Designing a minibinder against a bacterial nuclease domain

How can a small protein fit a surface where oily and charged side chains lie side by side? That is the problem at this largely helical site on a bacterial Phage-Barnase-EndoU-ColicinE5/D-RelE like nuclease 3 domain-containing protein. Nonpolar groups favor being covered, while charged ones need water or a polar partner.

Target sequence: MGSRKFLQKRNLLEESKSKIKDYDAIIGRTRKDYELLRKIGIPCKAFIDGNQIQTIQVTKQCWNHIFKHPIKRQSRIEKLERALCLNMAIKLLERTTTYQEVSRERDKGGNQHLFFGIIGYIRGNRIKVVIRKQEKNTDAKFILFSFYQTSQAPIRKDEEKKLL

Starting binder, 79 residues: GDDDDIDDDDAKELKKLIKRFFGGEYEDYAEKKVRRALENGDDDIEIDEKDLAELTDDSDIDIEFLAEFIKLYAAFALN

This is the structural model for those sequences.
């Protein structure tokens, strides 16, 4: 009885360690790619609010917002999905020429910020990316604020180009 | 920390992620590899990244990233 239970427990621990290692490899790669993006930004050729964008600035705050929710714990599957959404958000920003939504919010220092919603389809997945720019500061960069998949059904690949 | 464990239902969810974000041809590839491994009594699969690259003409797919997802799916499916 004790020997058999010890062996079963050890086998479960070894299996769990192997699966955690594979999960950690995916998330670890995603983090390394994100850290590179923090250094170099995401290429973007859009012309928005009178500005020719060349790069979108990427921040630690966006990573923490997406992957390290301070109150709600995320399942491993949810984190994997968000890693896939990051990959698609990058592709969307690289391809987009415009935006579909805009809103304005004031920060605590009284500065106005414009939030642009960029919506498109990557391999049939409807992705929304939000970028932010401080209004009235022509030197301010566009900053990646948020990204996620929306709830609409996938569409055909040829229809995706009409939305970019 | 992450307190959630991946359980037996997670193999199905991983397969859905592969289909949704990469395509059905890669889901089919992953299922075929797992089926062959089960038939042979193997507890792991081997992935040839050239085979993955040849399944589609979509150059935007990160084949190494895809292979990591397929390996993770196989780890749960061969459990």
């Amino acid at each position: 009885m004790g020997s058999r239970k010890f062996l079963q427990k050890r086998n479960l621990l070894e299996e769990s360690k192997s699966k955690i290692k594979d999960y950690d490899a995916i998330i670890g790669r995603t983090r390394k790619d994100y850290e590179l993006l923090r250094k170099i930004g995401i290429p973007c050729k859009a012309f928005i609010d009178g500005n020719q964008i060349q790069t979108i600035q990427v921040t630690k705050q966006c990573w923490n917002h997406i992957f390290k929710h301070p109150i709600k714990r995320q399942s491993r599957i949810e984190k994997l999905e968000r890693a896939l959404c990051l990959n698609m958000a990058i592709k969307l920003l690289e391809r987009t020429t415009t935006y579909q939504e805009v809103s304005r919010e004031r920060d605590k220092g009284g500065n106005q910020h414009l939030f642009f919603g960029i919506i498109g389809y990557i391999r049939g997945n409807r992705i929304k990316v939000v970028i932010r720019k401080q209004e009235k500061n022509t030197d301010a960069k566009f900053i990646l604020f948020s990204f996620y998949q929306t709830s609409q059904a996938p569409i055909r690949k040829d229809e995706e180009k009409k939305l970019l | 920390g992450d307190d959630d464990d991946i359980d037996d239902d997670d193999a199905k969810e991983l397969k859905k992620l592969i289909k949704r974000f990469f395509g059905g041809e890669y889901e089919d590839y992953a299922e075929k590899k797992v089926r062959r491994a089960l038939e042979n009594g193997d507890d792991d699969i081997e992935i040839d990244e050239k085979d993955l690259a040849e399944l589609t003409d979509d150059s935007d797919i990160d084949i190494e990233f895809l292979a990591e997802f397929i390996k993770l799916y196989a780890a749960f499916a061969l459990n």

Every structure and effect described here is computed, and none has been confirmed by experiment. Each trial mutates the best binder so far, called the incumbent, and is compared with it.

1. What does p.Leu17Ser do in the binder's first helix? Prediction: it greatly diminishes binding. Leu17 rests against the target's Glu81 and Leu84, whereas the serine variant cannot be placed on the target with confidence. A small polar side chain probably leaves this patch uncovered. Leucine stays.

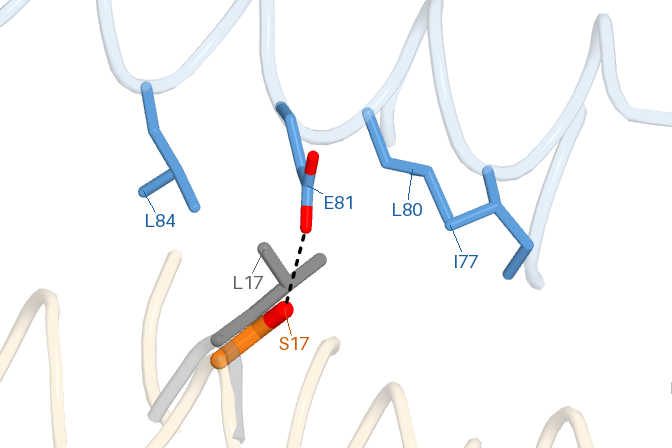
The p.Leu17Ser site with target Ile77, Leu80, Glu81 and Leu84, showing the old side chain in gray, the new in orange and target residues in blue. Here and below, any dashes link polar atoms that lie close in one sampled model; a bond that most other predictions lack is treated as absent in the text.

2. How does p.Leu72Glu fare in the fourth helix? Prediction: binding is sharply diminished. Leu72 lies against the target's Asp22 and Ile26, and with glutamate no reliable arrangement emerges. A carboxylate is plausibly unwelcome between another acid and a hydrocarbon. The incumbent stands.

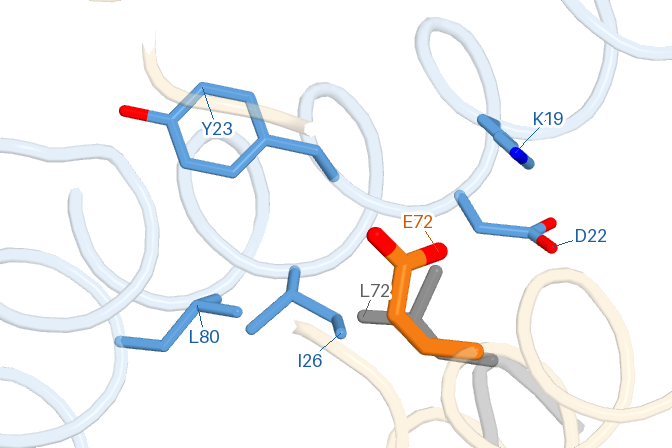
p.Leu72Glu with target Lys19, Asp22, Tyr23, Ile26 and Leu80.

3. What follows from pairing the loop mutations p.Asp2Asn and p.Asp60Glu? Prediction: binding is essentially unchanged. Position 2 has no lasting target contact with either residue. Glu60 keeps aspartate's salt bridge to the target's Arg95, and packing against target Lys91 gives way to a backbone hydrogen bond. Neither mutation is kept.

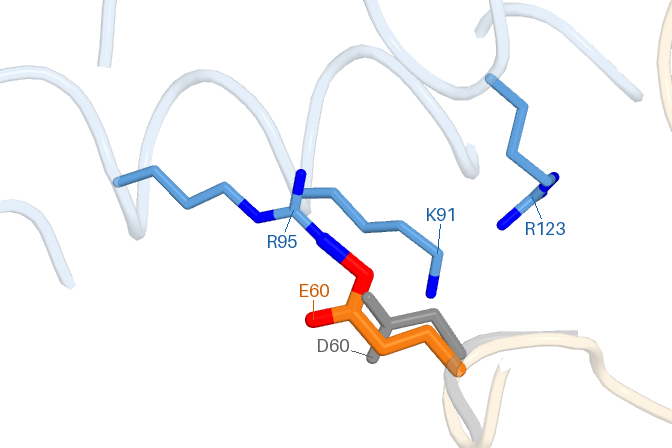
p.Asp60Glu with target Lys91, Arg95 and Arg123.

4. What is the effect of p.Ile6Phe in the N-terminal loop? Prediction: it boosts binding. Isoleucine only grazes the target's Arg76, but phenylalanine lies against both Arg76 and Tyr23. The broad ring likely suits their flat guanidinium and aromatic groups. The binder's Leu72 also reaches target Lys19. This variant becomes the incumbent.

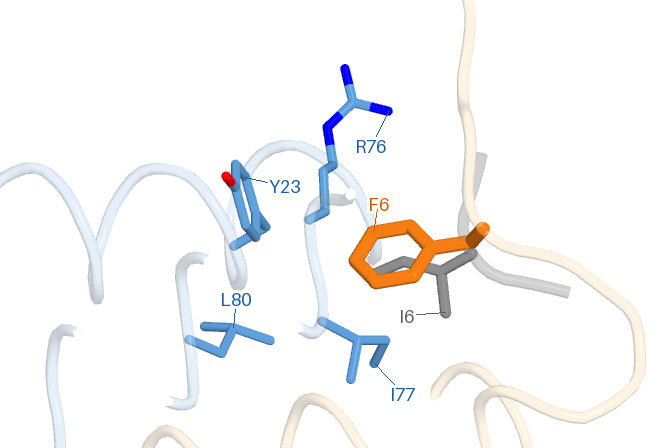
p.Ile6Phe with target Tyr23, Arg76, Ile77 and Leu80.

5. What happens with p.Phe69Val in the fourth helix? Prediction: the mutation diminishes binding by a wide margin. Phe69 covers the target's Ile26, Leu80 and Leu84, while valine merely brushes Ile26 and Leu84. Valine is nonpolar but apparently too short to fill the space. The binder's Asp62 also ends up near the like-charged target Asp33. Phenylalanine stays.

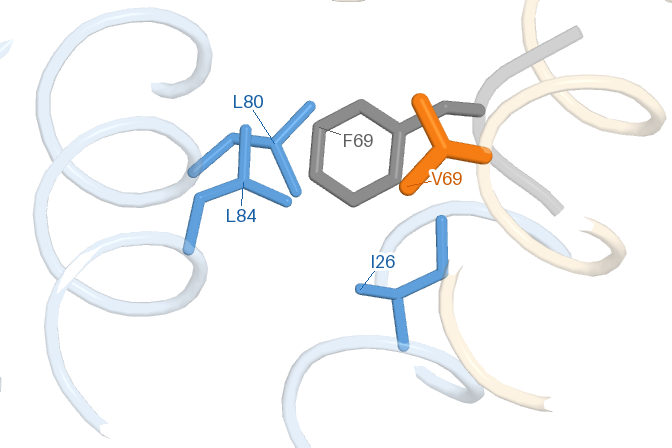
p.Phe69Val with target Ile26, Leu80 and Leu84.

6. And p.Phe65Met, one helical turn earlier? Prediction: binding holds about level. Phe65 touches the target's Ile26, Arg29 and Leu84, and methionine retains only Arg29. The contacts do not explain this tolerance, though methionine is still sizable and nonpolar. The mutation is set aside.

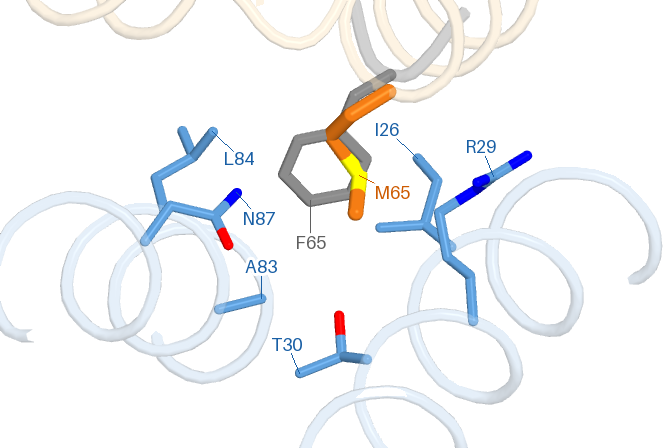
p.Phe65Met with target Ile26, Arg29, Ala83 and Leu84.

7. What does the loop mutation p.Asp60Glu do alone? Prediction: it leaves binding much as it is. Glutamate preserves the backbone hydrogen bond to the target's Lys91 but loses the packing there and the salt bridge to target Arg95. That bridge therefore seems dispensable. Aspartate remains.

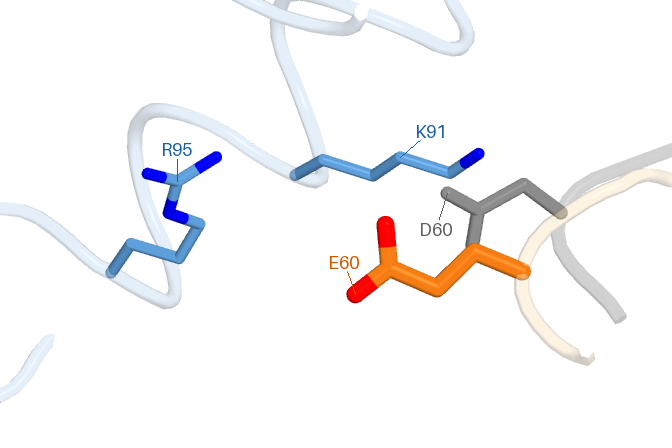
p.Asp60Glu with target Lys91 and Arg95.

8. What if p.Arg20Gln, in the first helix, accompanies p.Asp60Glu? Prediction: there is no appreciable change in binding. Gln20 gives up arginine's salt bridge to the target's Glu81, keeps the hydrogen bonds to target Asn125 and Gln149, and bonds further with Asn125. Its amide may compensate for the lost charge pair. Glu60 still bonds to target Lys91 and Arg95. The pair is not adopted.

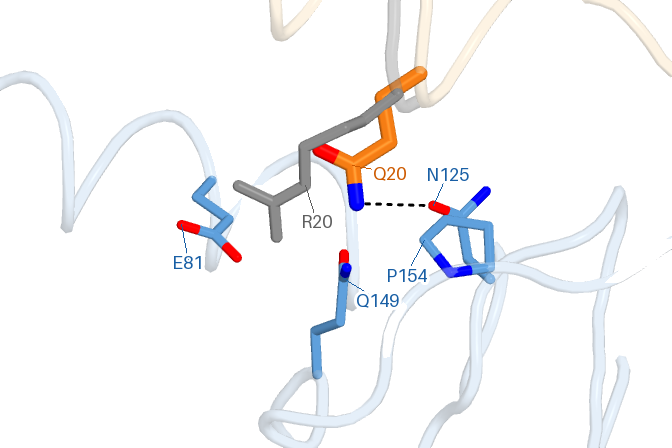
p.Arg20Gln with target Glu81, Asn125 and Gln149.

9. How does the fourth helix respond to p.Ala74Ile? Prediction: binding stays about the same. Neither residue steadily touches the target, so the added bulk presumably has nothing there to cover. Elsewhere, binder Asp58 meets target Arg123, and binder Leu14 leaves target Ile77. Alanine stays.

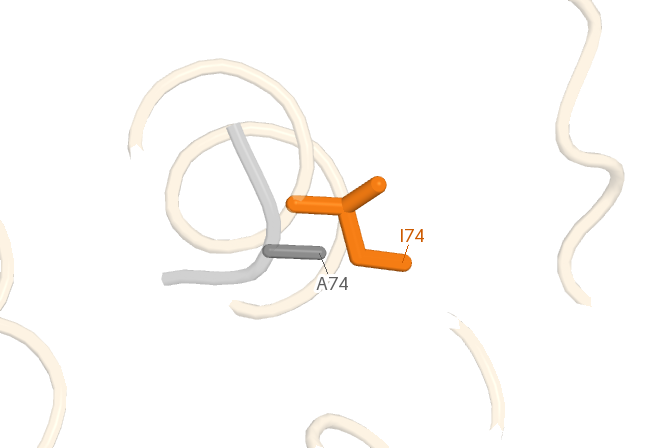
p.Ala74Ile, with no target residue near enough to draw.

10. What comes of p.Phe76Ile, near the end of that helix? Prediction: binding gets a boost. Phenylalanine leans on the target's Lys19, which isoleucine scarcely reaches. The binder's Leu72 also loses Lys19, and its Leu14 loses target Ile77. These thinner contacts do not account for the gain. Ile76 joins Phe6 in the new incumbent.

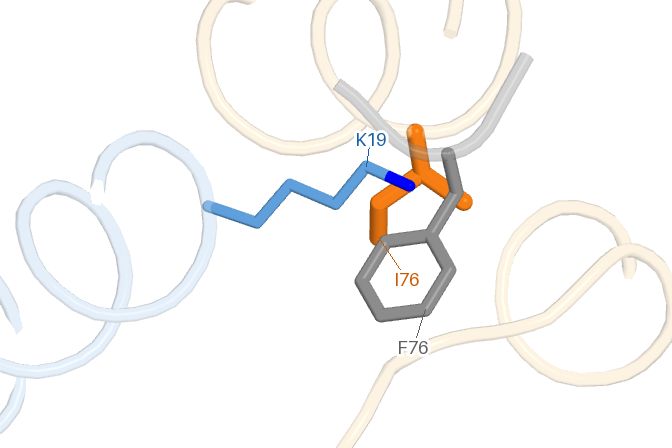
p.Phe76Ile with target Lys19.

11. What results when p.Arg20Gln is combined with p.Glu68Leu in the fourth helix? Prediction: together they boost binding. Gln20 again trades the salt bridge to target Glu81 for additional hydrogen bonding with target Asn125. Glu68 touches the target's Ile26 and pairs with Arg29, whereas leucine spreads over Ala25, Ile26 and Arg29. Covering nonpolar surface may be worth more here than a charge pair, but neither mutation is tried alone, so the credit cannot be divided. Binder Leu72 also regains target Lys19. Both mutations are carried forward.

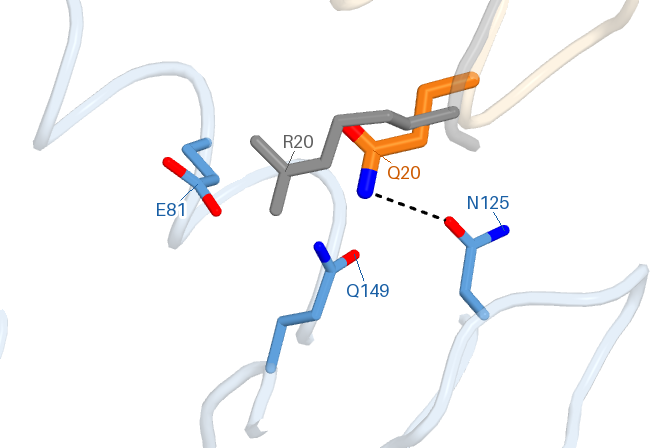
p.Arg20Gln with target Glu81, Asn125 and Gln149.

12. What does the charge reversal p.Glu13Lys do in the first helix? Prediction: it has little effect on binding. Glutamate skims the target's Ile77, and lysine settles against it more fully. With no salt bridge involved, the sign of the charge seems unimportant. Glutamate remains.

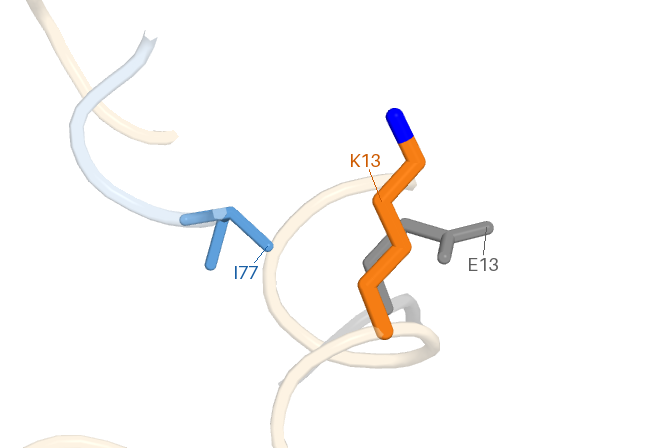
p.Glu13Lys with target Ile77.

13. How does p.Asp60Glu behave in the present incumbent? Prediction: binding is neither boosted nor diminished noticeably. The salt bridge moves from the target's Arg95 to its Lys91, so an acid of either length appears able to find a basic partner. The incumbent is unchanged.

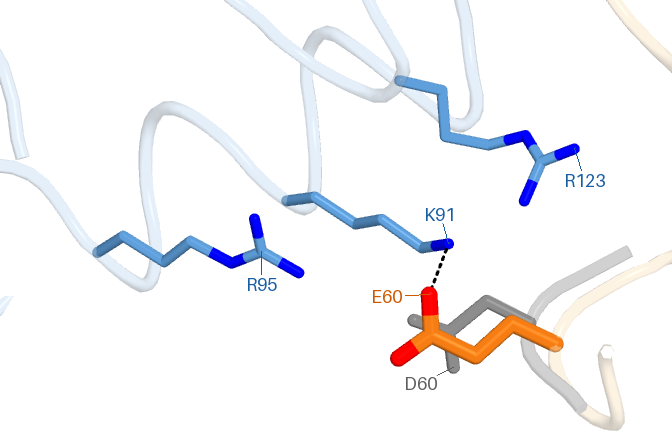
p.Asp60Glu with target Lys91, Arg95 and Arg123.

14. What about p.Glu49Leu in the third helix? Prediction: binding hardly shifts. Neither side chain keeps in contact with the target, which probably explains the indifference. Binder Phe65 slips off target Leu84 at no evident cost. The mutation is dropped.

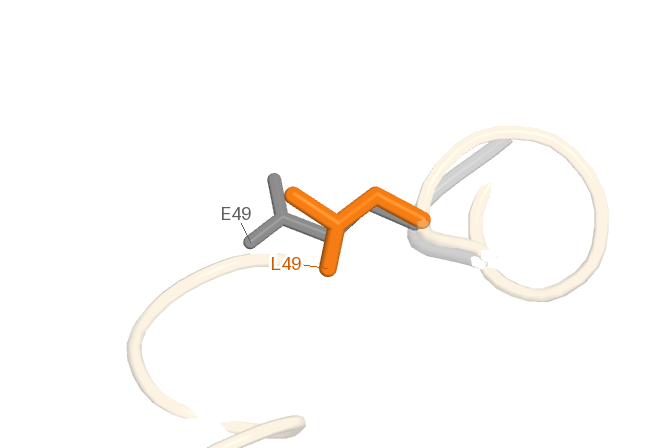
p.Glu49Leu, with no target residue within drawing range.

15. What is the result of p.Asp43Phe in a binder loop? Prediction: binding remains comparable. The ring, like the acid before it, finds no stable partner on the target. Binder Gln20 loses its side-chain hydrogen bonds to target Asn125 and Gln149, suggesting that they are not essential. Aspartate stays.

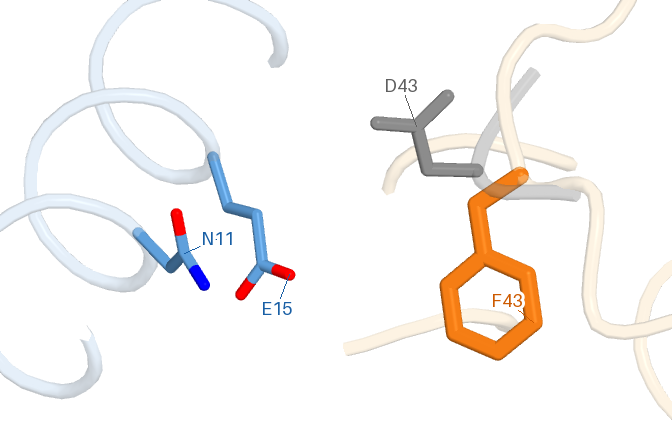
p.Asp43Phe with target Asn11 and Glu15.

16. What does p.Phe69Gln do in the fourth helix? Prediction: it diminishes binding severely. Glutamine keeps the target's Leu84 but loses Ile26 and Leu80. Other contacts rearrange, with binder Phe22 leaving target Leu84 and binder Phe21 leaving target Glu81. Taken with valine, this suggests that position 69 needs both bulk and nonpolar character. Phe69 is retained.

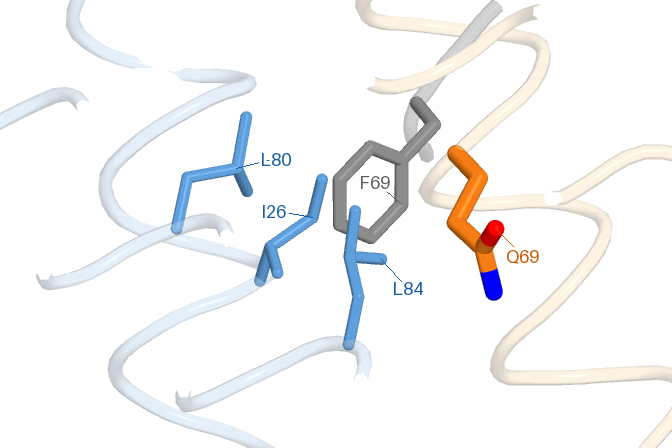
p.Phe69Gln with target Ile26, Leu80 and Leu84.

17. How does p.Leu72Glu fare in the present incumbent? Prediction: binding is again greatly diminished. Leu72 now nestles among the target's Lys19, Asp22, Tyr23, Ile26 and Leu80, and the glutamate variant has no dependable placement. The nearby lysine apparently cannot offset the cost of burying an acid beside Asp22. Leucine stays.

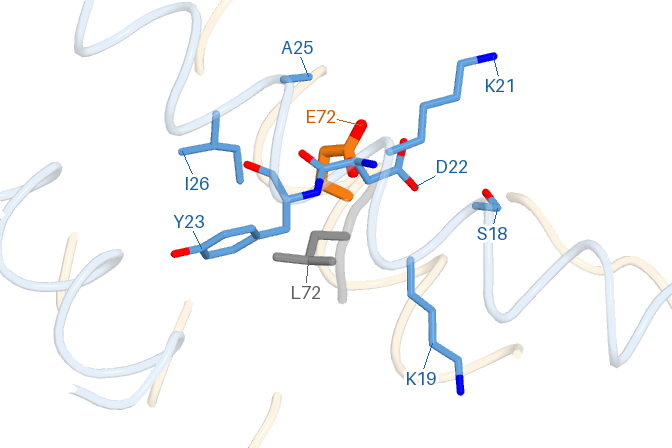
p.Leu72Glu laid onto the incumbent's pose, with target Lys19, Asp22, Tyr23 and Ile26.

Which design is best overall? It is the incumbent from trial 11, carrying p.Ile6Phe, p.Arg20Gln, p.Glu68Leu and p.Phe76Ile. Together these are predicted to boost binding greatly over the start, with a confidently modelled interface.

Final binder: GDDDDFDDDDAKELKKLIKQFFGGEYEDYAEKKVRRALENGDDDIEIDEKDLAELTDDSDIDIEFLALFIKLYAAIALN

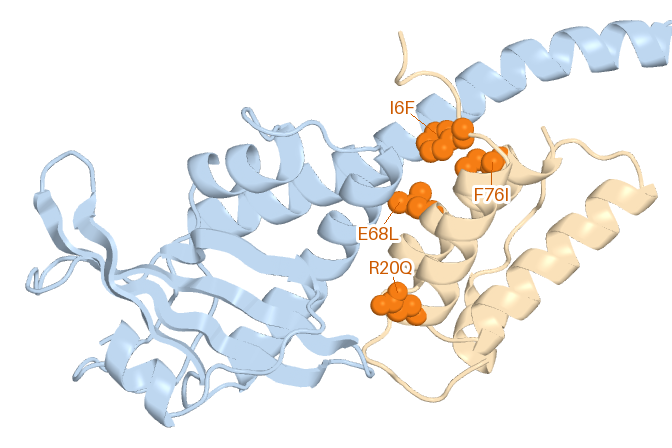
The final complex, with the target in pale blue, the binder in pale orange and side chains that differ from the start as orange spheres.

What does this target want from a binder? The predictions favor substantial nonpolar side chains over the target's Ile26, Leu80 and Leu84, supplied above all by the binder's Leu17, Phe69 and Leu72. Binder Phe21 and Phe22 also cover Leu84 but are untested, and position 65 accepts phenylalanine or methionine.

At the edges, the models favor an aromatic ring at binder position 6, against target Tyr23 and Arg76, and isoleucine over phenylalanine at 76. They also favor Leu68 together with a hydrogen-bonding Gln20. Binder acids at 58, 60, 62 and 64 pair with target arginines, although the bridge from 60 looks optional. Extra hydrophobic bulk at 43, 49 or 74 brings no predicted benefit. What the predictions most clearly advise against is a small polar residue at 17, a smaller or polar one at 69, and an acid at 72.